# Fitting a minibinder to a bacterial DUF1768 protein

The surface this binder covers is built largely from loops of the target, a bacterial protein of the DUF1768 family. Prolines, leucine and aromatic side chains form a mostly nonpolar middle, with lysines at its edges and the beginning of a helix to one side. The binder, a helical protein of 66 residues, lies across all of these.

Target sequence: MIAFTKVGLPHGWLGNMAPFPLAHDGEKYLTSEALFQCLRYEGFPEVQKQIRDCPSPMGAKMQAKKYKHLIASTVEMMGEEDIRRMLLCLRLKLVTYKSLQAALIATGEKVIIEDVGARASKSGKFWGAKWDDSQGWVGENVLGSLWMQIREELAKQN

Starting binder sequence: NEKDDKTFERLKKILKGVYKIVKELADEPENVDIEVPPGLMRIIGAAQEEAEGLSKENRDYIETLI

Backbone model:
Amino acid sequence: MIAFTKVGLPHGWLGNMAPFPLAHDGEKYLTSEALFQCLRYEGFPEVQKQIRDCPSPMGAKMQAKKYKHLIASTVEMMGEEDIRRMLLCLRLKLVTYKSLQAALIATGEKVIIEDVGARASKSGKFWGAKWDDSQGWVGENVLGSLWMQIREELAKQN
Amino acid sequence: NEKDDKTFERLKKILKGVYKIVKELADEPENVDIEVPPGLMRIIGAAQEEAEGLSKENRDYIETLI
Repeated sequence: MIAFTKVGLPHGWLGNMAPFPLAHDGEKYLTSEALFQCLRYEGFPEVQKQIRDCPSPMGAKMQAKKYKHLIASTVEMMGEEDIRRMLLCLRLKLVTYKSLQAALIATGEKVIIEDVGARASKSGKFWGAKWDDSQGWVGENVLGSLWMQIREELAKQN
Repeated sequence: NEKDDKTFERLKKILKGVYKIVKELADEPENVDIEVPPGLMRIIGAAQEEAEGLSKENRDYIETLI
């Protein structure tokens, strides 16, 4: 089992805060977090620019949160479209960085979990999971599931 | 305290430098194979670990830079 948390710990590249820049539709993003947040703000190019211009991925996340009211009626956070946005980011990351493809394949058939720790929010329990001594991993672990889905797709290509 | 503030200022400078390098990597042409130096993740991780010893206010601010 692979439970990833912080950027500087083993398998930290699985996280959206990891410093792997991406390019998408002629724009540049310092991290997949910045890209993911900008994808929620289609139709709001000035907000997208502010998110892209943040000097850190946490800054990008906080900037996106500031404008959440603008997309409340048009974006279902943690819905089907949000999952498609995340999948786009993960696939782009692997296309951009060939060494990460090899690293993903090297995880074999191990379960991949985003460990959100003791401060799990509703979104944290959606994208990842929290360890509970009595129940085990609690959460949907959608981010880990998407990584395992992509890993399986890569294995079928070979 | 003074030790807390000195560490805080140093970690801010380190993290600013890391993300300047990340921005330079982002500016590379799309058709060029790029690799993120493994040291960048280690530097971020070390900064996070050292920040755990800071006051809550300073620690929380460092976390916004990561």

At the outset, binder helix 1 runs past the target's P57, L30, P21 and K28. Helix 2 covers the target's Y97, F20, W13 and V7 and reaches K6, and both helices meet over the target's P19. The binder's C-terminal end forms hydrogen bonds with the target's S56 and M58.

All structures here are modelled, and every verdict on binding is a prediction drawn from the modelled interface, with nothing measured. Each mutant carries one or more swaps in the binder and is compared with the parent, meaning the best design up to that point.

## Helices 1 and 2 along the target's prolines

The first mutant carries Y19W, which is predicted to stabilize the complex. The tyrosine in binder helix 1 rests against the target's P57, whereas tryptophan spreads over the target's P19, T31, P55 and S56 as well. Proline rings make good partners for flat aromatic faces, and the larger indole probably helps by spanning separate loops of the target. This mutant becomes the parent.

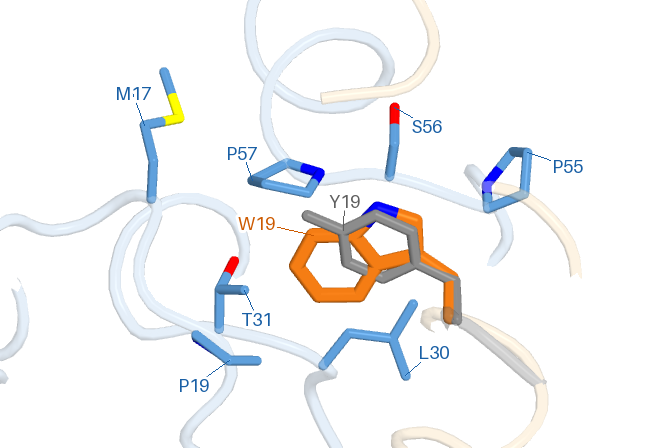
Y19W beside the target's P19, L30, T31 and P55 to P57, with the old side chain in gray, the new one in orange and target residues in blue. Here and below, any dashes link polar atoms that lie close in one sampled model; only those that persist from model to model count as bonds in the text.

With I44A, in helix 2, computed binding goes down sharply. The isoleucine lies against the target's V7 and P19, while alanine only grazes V7. One helical turn away, the binder's Q48 also loses touch with the target's K6. Cutting a branched hydrocarbon back to a methyl group likely leaves a gap between nonpolar surfaces, so I44 stays.

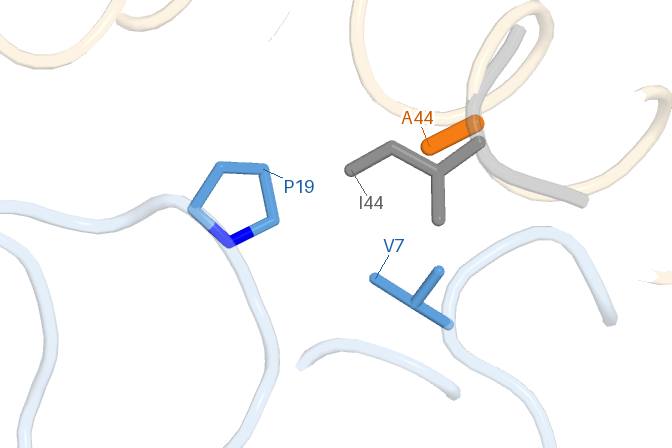
I44A with the target's V7 and P19.

A26I is predicted to be harmless, but no help either. Near the end of helix 1, alanine already touches the target's P21. Isoleucine adds the target's L22 and K28, including a backbone hydrogen bond to K28, and smaller shifts occur elsewhere: the binder's W19 picks up the target's L30 as its K23 lets go. The site evidently has room for a bigger residue, but the added contacts bring no net gain, and the parent is kept.

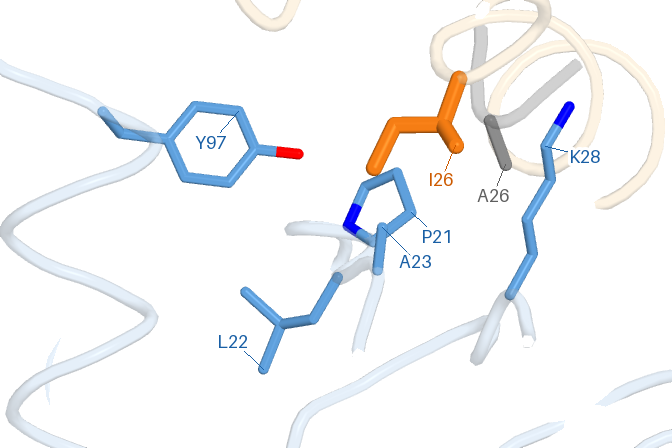
A26I near the target's P21, L22, A23 and K28.

At the neighboring position, D27I leaves computed binding about where it was. The aspartate, paired with the target's K28 in the starting model, only brushes it in this parent. Isoleucine reaches the target's P21, L22, A23 and K28, and the helix resettles, with the binder's L25 taking over from A26 against P21. The new contacts may simply offset the old ones, and the swap is not retained.

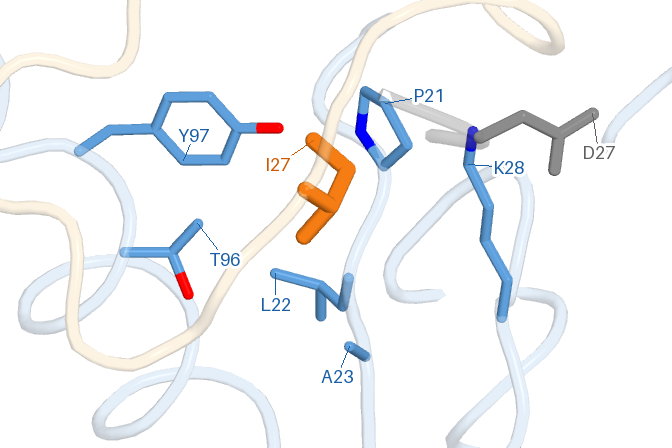
D27I near the target's P21, L22, A23 and K28, with the old binder laid onto the new pose.

## Helix 2 and the neighboring loops

The mutant combining K23A, P37I and E49A is more likely to bind, by the model. In helix 1, shortening lysine to alanine gives up most of a contact with the target's L30. Position 49 has no lasting contact as either glutamate or alanine. At position 37, a proline that stays clear of the target gives way to an isoleucine nestled against the target's P19, F20 and Y97.

Covering that ring-rich patch with a hydrophobic side chain is the most visible change and a plausible source of the gain. The swaps arrive together, however, so this comparison cannot divide the credit. All three pass into the new parent.

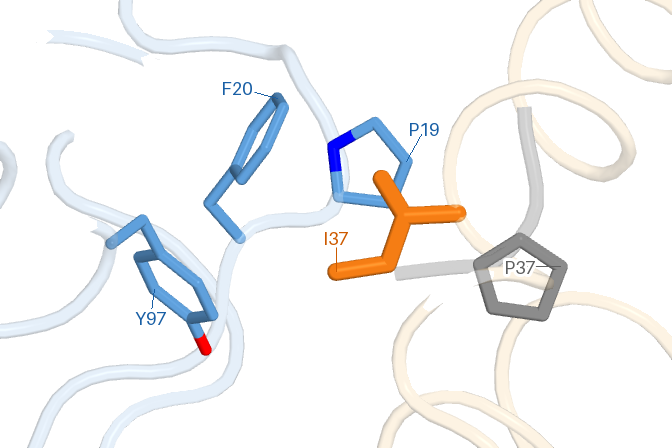
P37I with the target's P19, F20 and Y97.

I37R is predicted to destabilize the complex. Arginine still reaches the target's P19, F20 and Y97, and it even donates a hydrogen bond to the backbone of P19. Meanwhile the binder's I44 loses contact with that proline. One likely reading is that a hydrogen bond does not repay the cost of drawing a charged group out of water onto a nonpolar patch. Isoleucine remains, now with direct evidence that the choice of residue here matters.

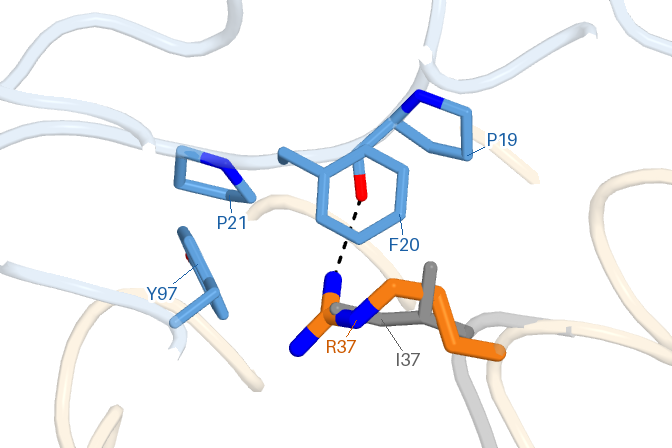
I37R beside the target's P19, F20, P21 and Y97.

For E52P, the model sees little difference in binding. The glutamate, late in helix 2, forms a salt bridge with the target's K6, and proline makes no regular contact at all. Ion pairs at the rim of an interface often contribute little, because water solvates both partners well when they are apart. That may be the case here, and the parent is unchanged.

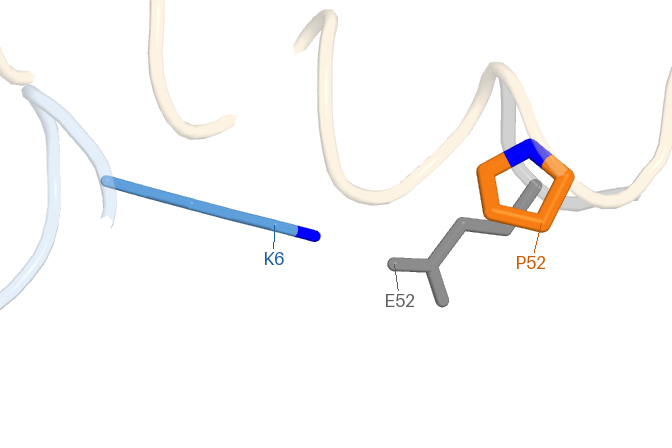
E52P and the target's K6.

W19Y, which returns this helix 1 position to tyrosine, is predicted to be harmful. The smaller ring holds on to the target's P55, S56 and P57 but no longer reaches its P19 or T31. The same preference has now appeared in both directions and in different parents, which supports the idea that the breadth of the indole is what counts. Tryptophan is kept.

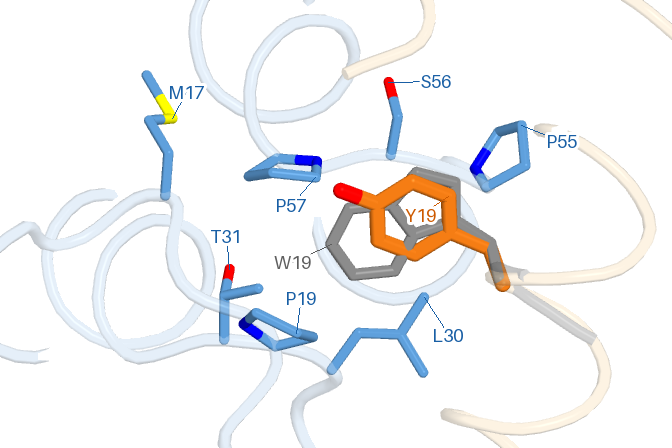
W19Y among the target's P19, L30, T31 and P55 to P57.

Computed binding holds roughly steady with I34L. At the start of helix 2, isoleucine leans on the target's Y97, while its isomer leucine makes no persistent contact. The binder's I37 also covers Y97, which may be why this contact can be spared. The parent keeps I34.

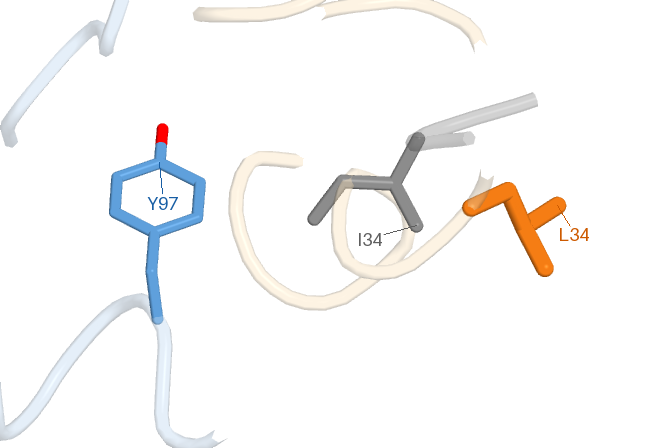
I34L next to the target's Y97.

Together, I37K, L40V and L65E are predicted to destabilize the complex severely. Lysine at position 37 retains only the target's F20, giving up P19 and Y97. Valine at position 40 sits more firmly against the target's P19 than leucine does, and position 65, in helix 3, skims the target's S56 as either leucine or glutamate.

Changes also appear beyond the swapped sites. The binder's W19 trades the target's P55 for L30, and the hydrogen bonds from the binder's T64 to S56 and from its I66 to M58 disappear. A charge at position 37 fits the arginine result, but the loosened C-terminal end could matter as much, and no single swap can be blamed. None is carried forward.

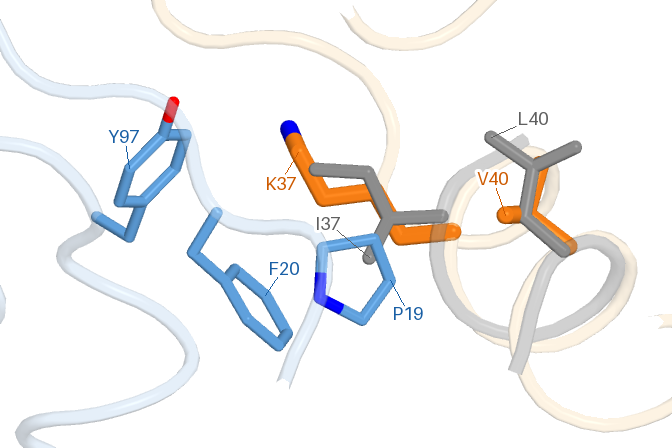
I37K and L40V near the target's P19, F20 and Y97.

## Helix 1 and the edges of the nonpolar patch

D27T is predicted to be neutral. In the current parent, the aspartate forms a salt bridge with the target's K28, which the uncharged threonine only just reaches. Since isoleucine was also tolerated here in an earlier parent, the negative charge appears dispensable. With nothing gained, D27 stays.

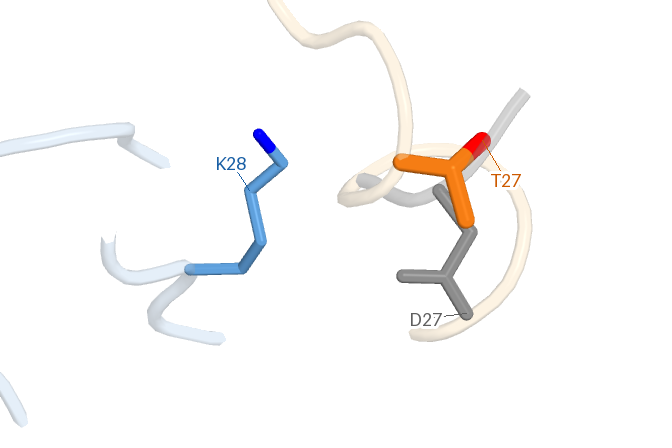
D27T and the target's K28.

V22W makes the design less likely to bind, by the model. Valine fits among the target's P19, P21 and L30. Tryptophan keeps the prolines and hydrogen bonds to the backbone of P19, but it loses L30. On the binder, P29 and L40 gain contacts, while I37 leaves the target's Y97 and I44 leaves the target's P19. The large ring seems to crowd a snug site and displace helix 2, so the swap is dropped.

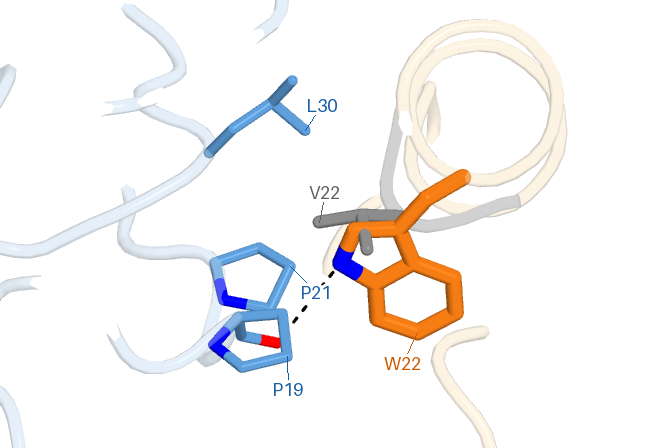
V22W with the target's P19, P21 and L30.

Computed binding goes down for the mutant carrying D27E, I34K and I37P. Glutamate preserves the salt bridge with the target's K28. Lysine at position 34 touches the target's T96 and Y97 and forms a hydrogen bond with T96 through the two backbones. Proline at position 37 withdraws from the target's P19, F20 and Y97. The binder's V36 moves onto F20 and Y97, and its M41 loses the target's G12.

Losing I37 is a reasonable suspect, given the other variants at that position, although the accompanying swaps prevent a firm conclusion. The parent stands.

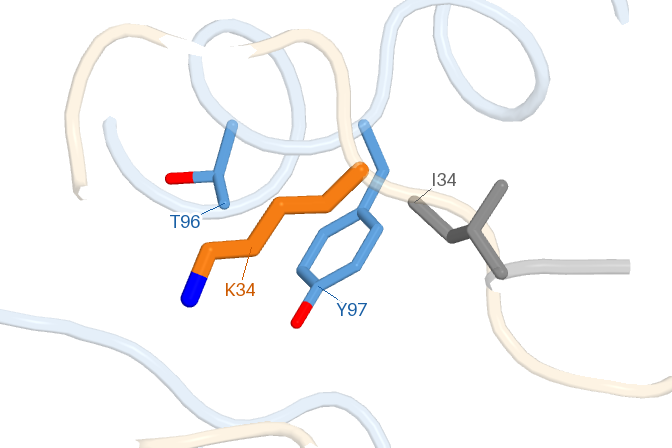
I34K beside the target's T96 and Y97, with the old binder laid onto the new pose.

V22I, A23S and L25R, all in helix 1, are jointly predicted to be harmful. Isoleucine at position 22 keeps the target's P19 and P21 but misses L30. Serine, like alanine, makes only glancing contact with L30, and arginine gives up leucine's faint contact with P21. The binder's P29 and W19 gain contacts, but its I37 slips off the target's P19 and Y97, and its I44 off that same proline.

The pattern resembles V22W and suggests that extra bulk at position 22 unsettles helix 2, though the other swaps may contribute. All three are discarded.

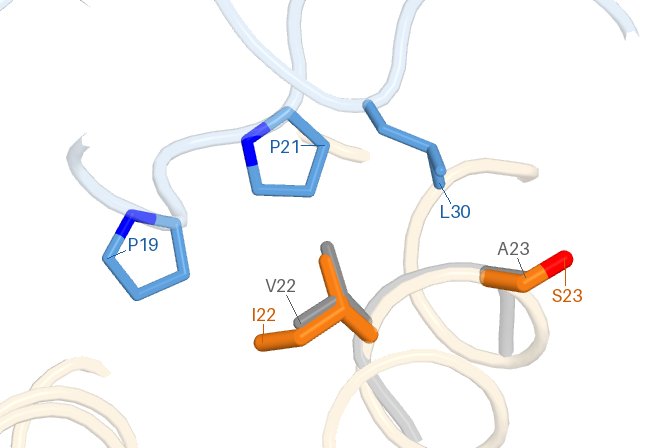
V22I and A23S near the target's P19, P21 and L30.

K16E has no appreciable effect on computed binding. Neither lysine nor glutamate at this helix 1 position engages the target, so even a reversal of charge has little to act on. The parent retains K16.

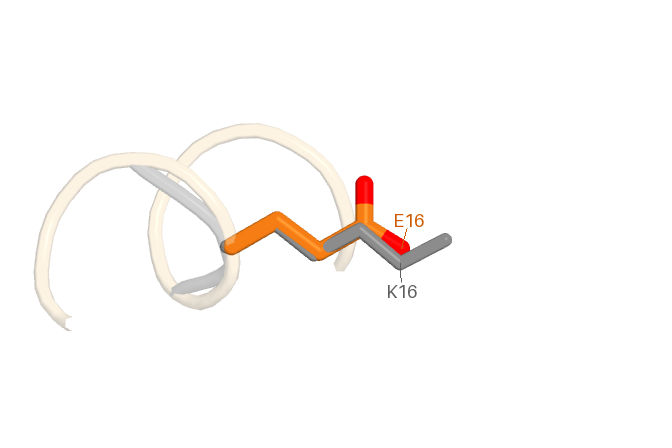
K16E, with no target residue close enough to be drawn.

## The target's W13 and the helix at M58

P38F is predicted to be helpful. The proline in helix 2 makes no sustained contact, whereas phenylalanine settles against the target's W13. Elsewhere, the binder's W19 gains the target's L30, and its P29 gains the target's P21 and T96. Pairing aromatic rings buries nonpolar surface, which is a likely reason for the improvement, and removing a proline may also make the helix more regular. This mutant takes over as the parent.

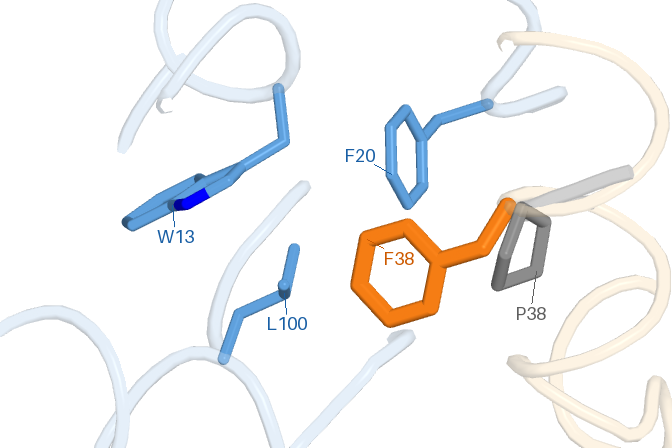
P38F near the target's W13, F20 and L100.

With E63I, the complex is predicted to be about as stable as before. Glutamate and isoleucine at this helix 3 position both make only marginal contact with the target's M58. A hydrophobic side chain presumably offers little when it hardly reaches its partner, and the swap is not adopted.

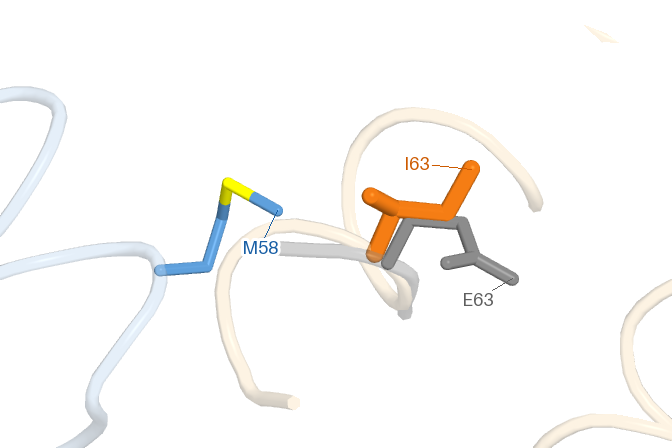
E63I and the target's M58.

## What this target wants from a binder

The best design overall carries Y19W, K23A, P37I, P38F and E49A. It is predicted to bind far better than the starting binder, and its interface is modelled with confidence.

Final binder sequence: NEKDDKTFERLKKILKGVWKIVAELADEPENVDIEVIFGLMRIIGAAQAEAEGLSKENRDYIETLI

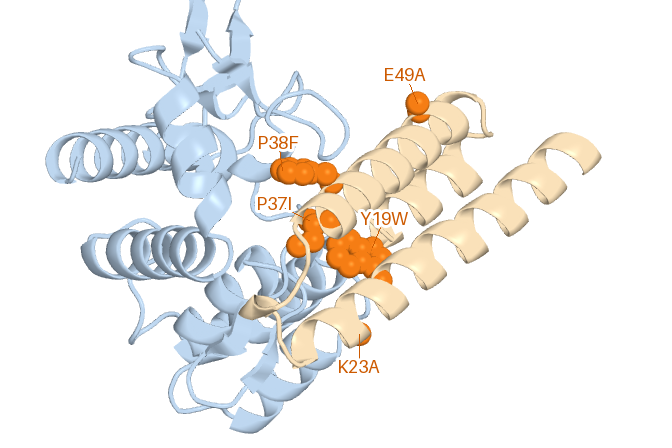
The whole final complex, with the target in pale blue, the binder in pale orange and the side chains that differ from the start as orange spheres.

The predictions favor hydrophobic side chains sized to their sites around the target's P19, F20 and W13. In binder helix 1, position 19 prefers a broad tryptophan that bridges from the target's P19 to its P55 and P57. Position 22 does best with compact valine among the residues tried.

In helix 2, the predictions favor isoleucine at position 37 over the target's P19, F20 and Y97, phenylalanine at 38 against W13, and the bulk of isoleucine at 44 against V7 and P19. The binder's M41 lies in the middle of this patch, and its T64 and I66 supply hydrogen bonds at the C-terminal end. These three are never swapped, so their importance is inferred from the structure alone.

The periphery is more forgiving. Binder positions 16, 26, 27, 34, 52 and 63 each accept a single swap with little predicted effect, and the salt bridges to the target's K6 and K28 each appear optional. The changes to avoid, by these predictions, are a charge or a proline at 37, extra bulk at 22, and smaller side chains at 19 or 44, even when a swap offers a new hydrogen bond in exchange.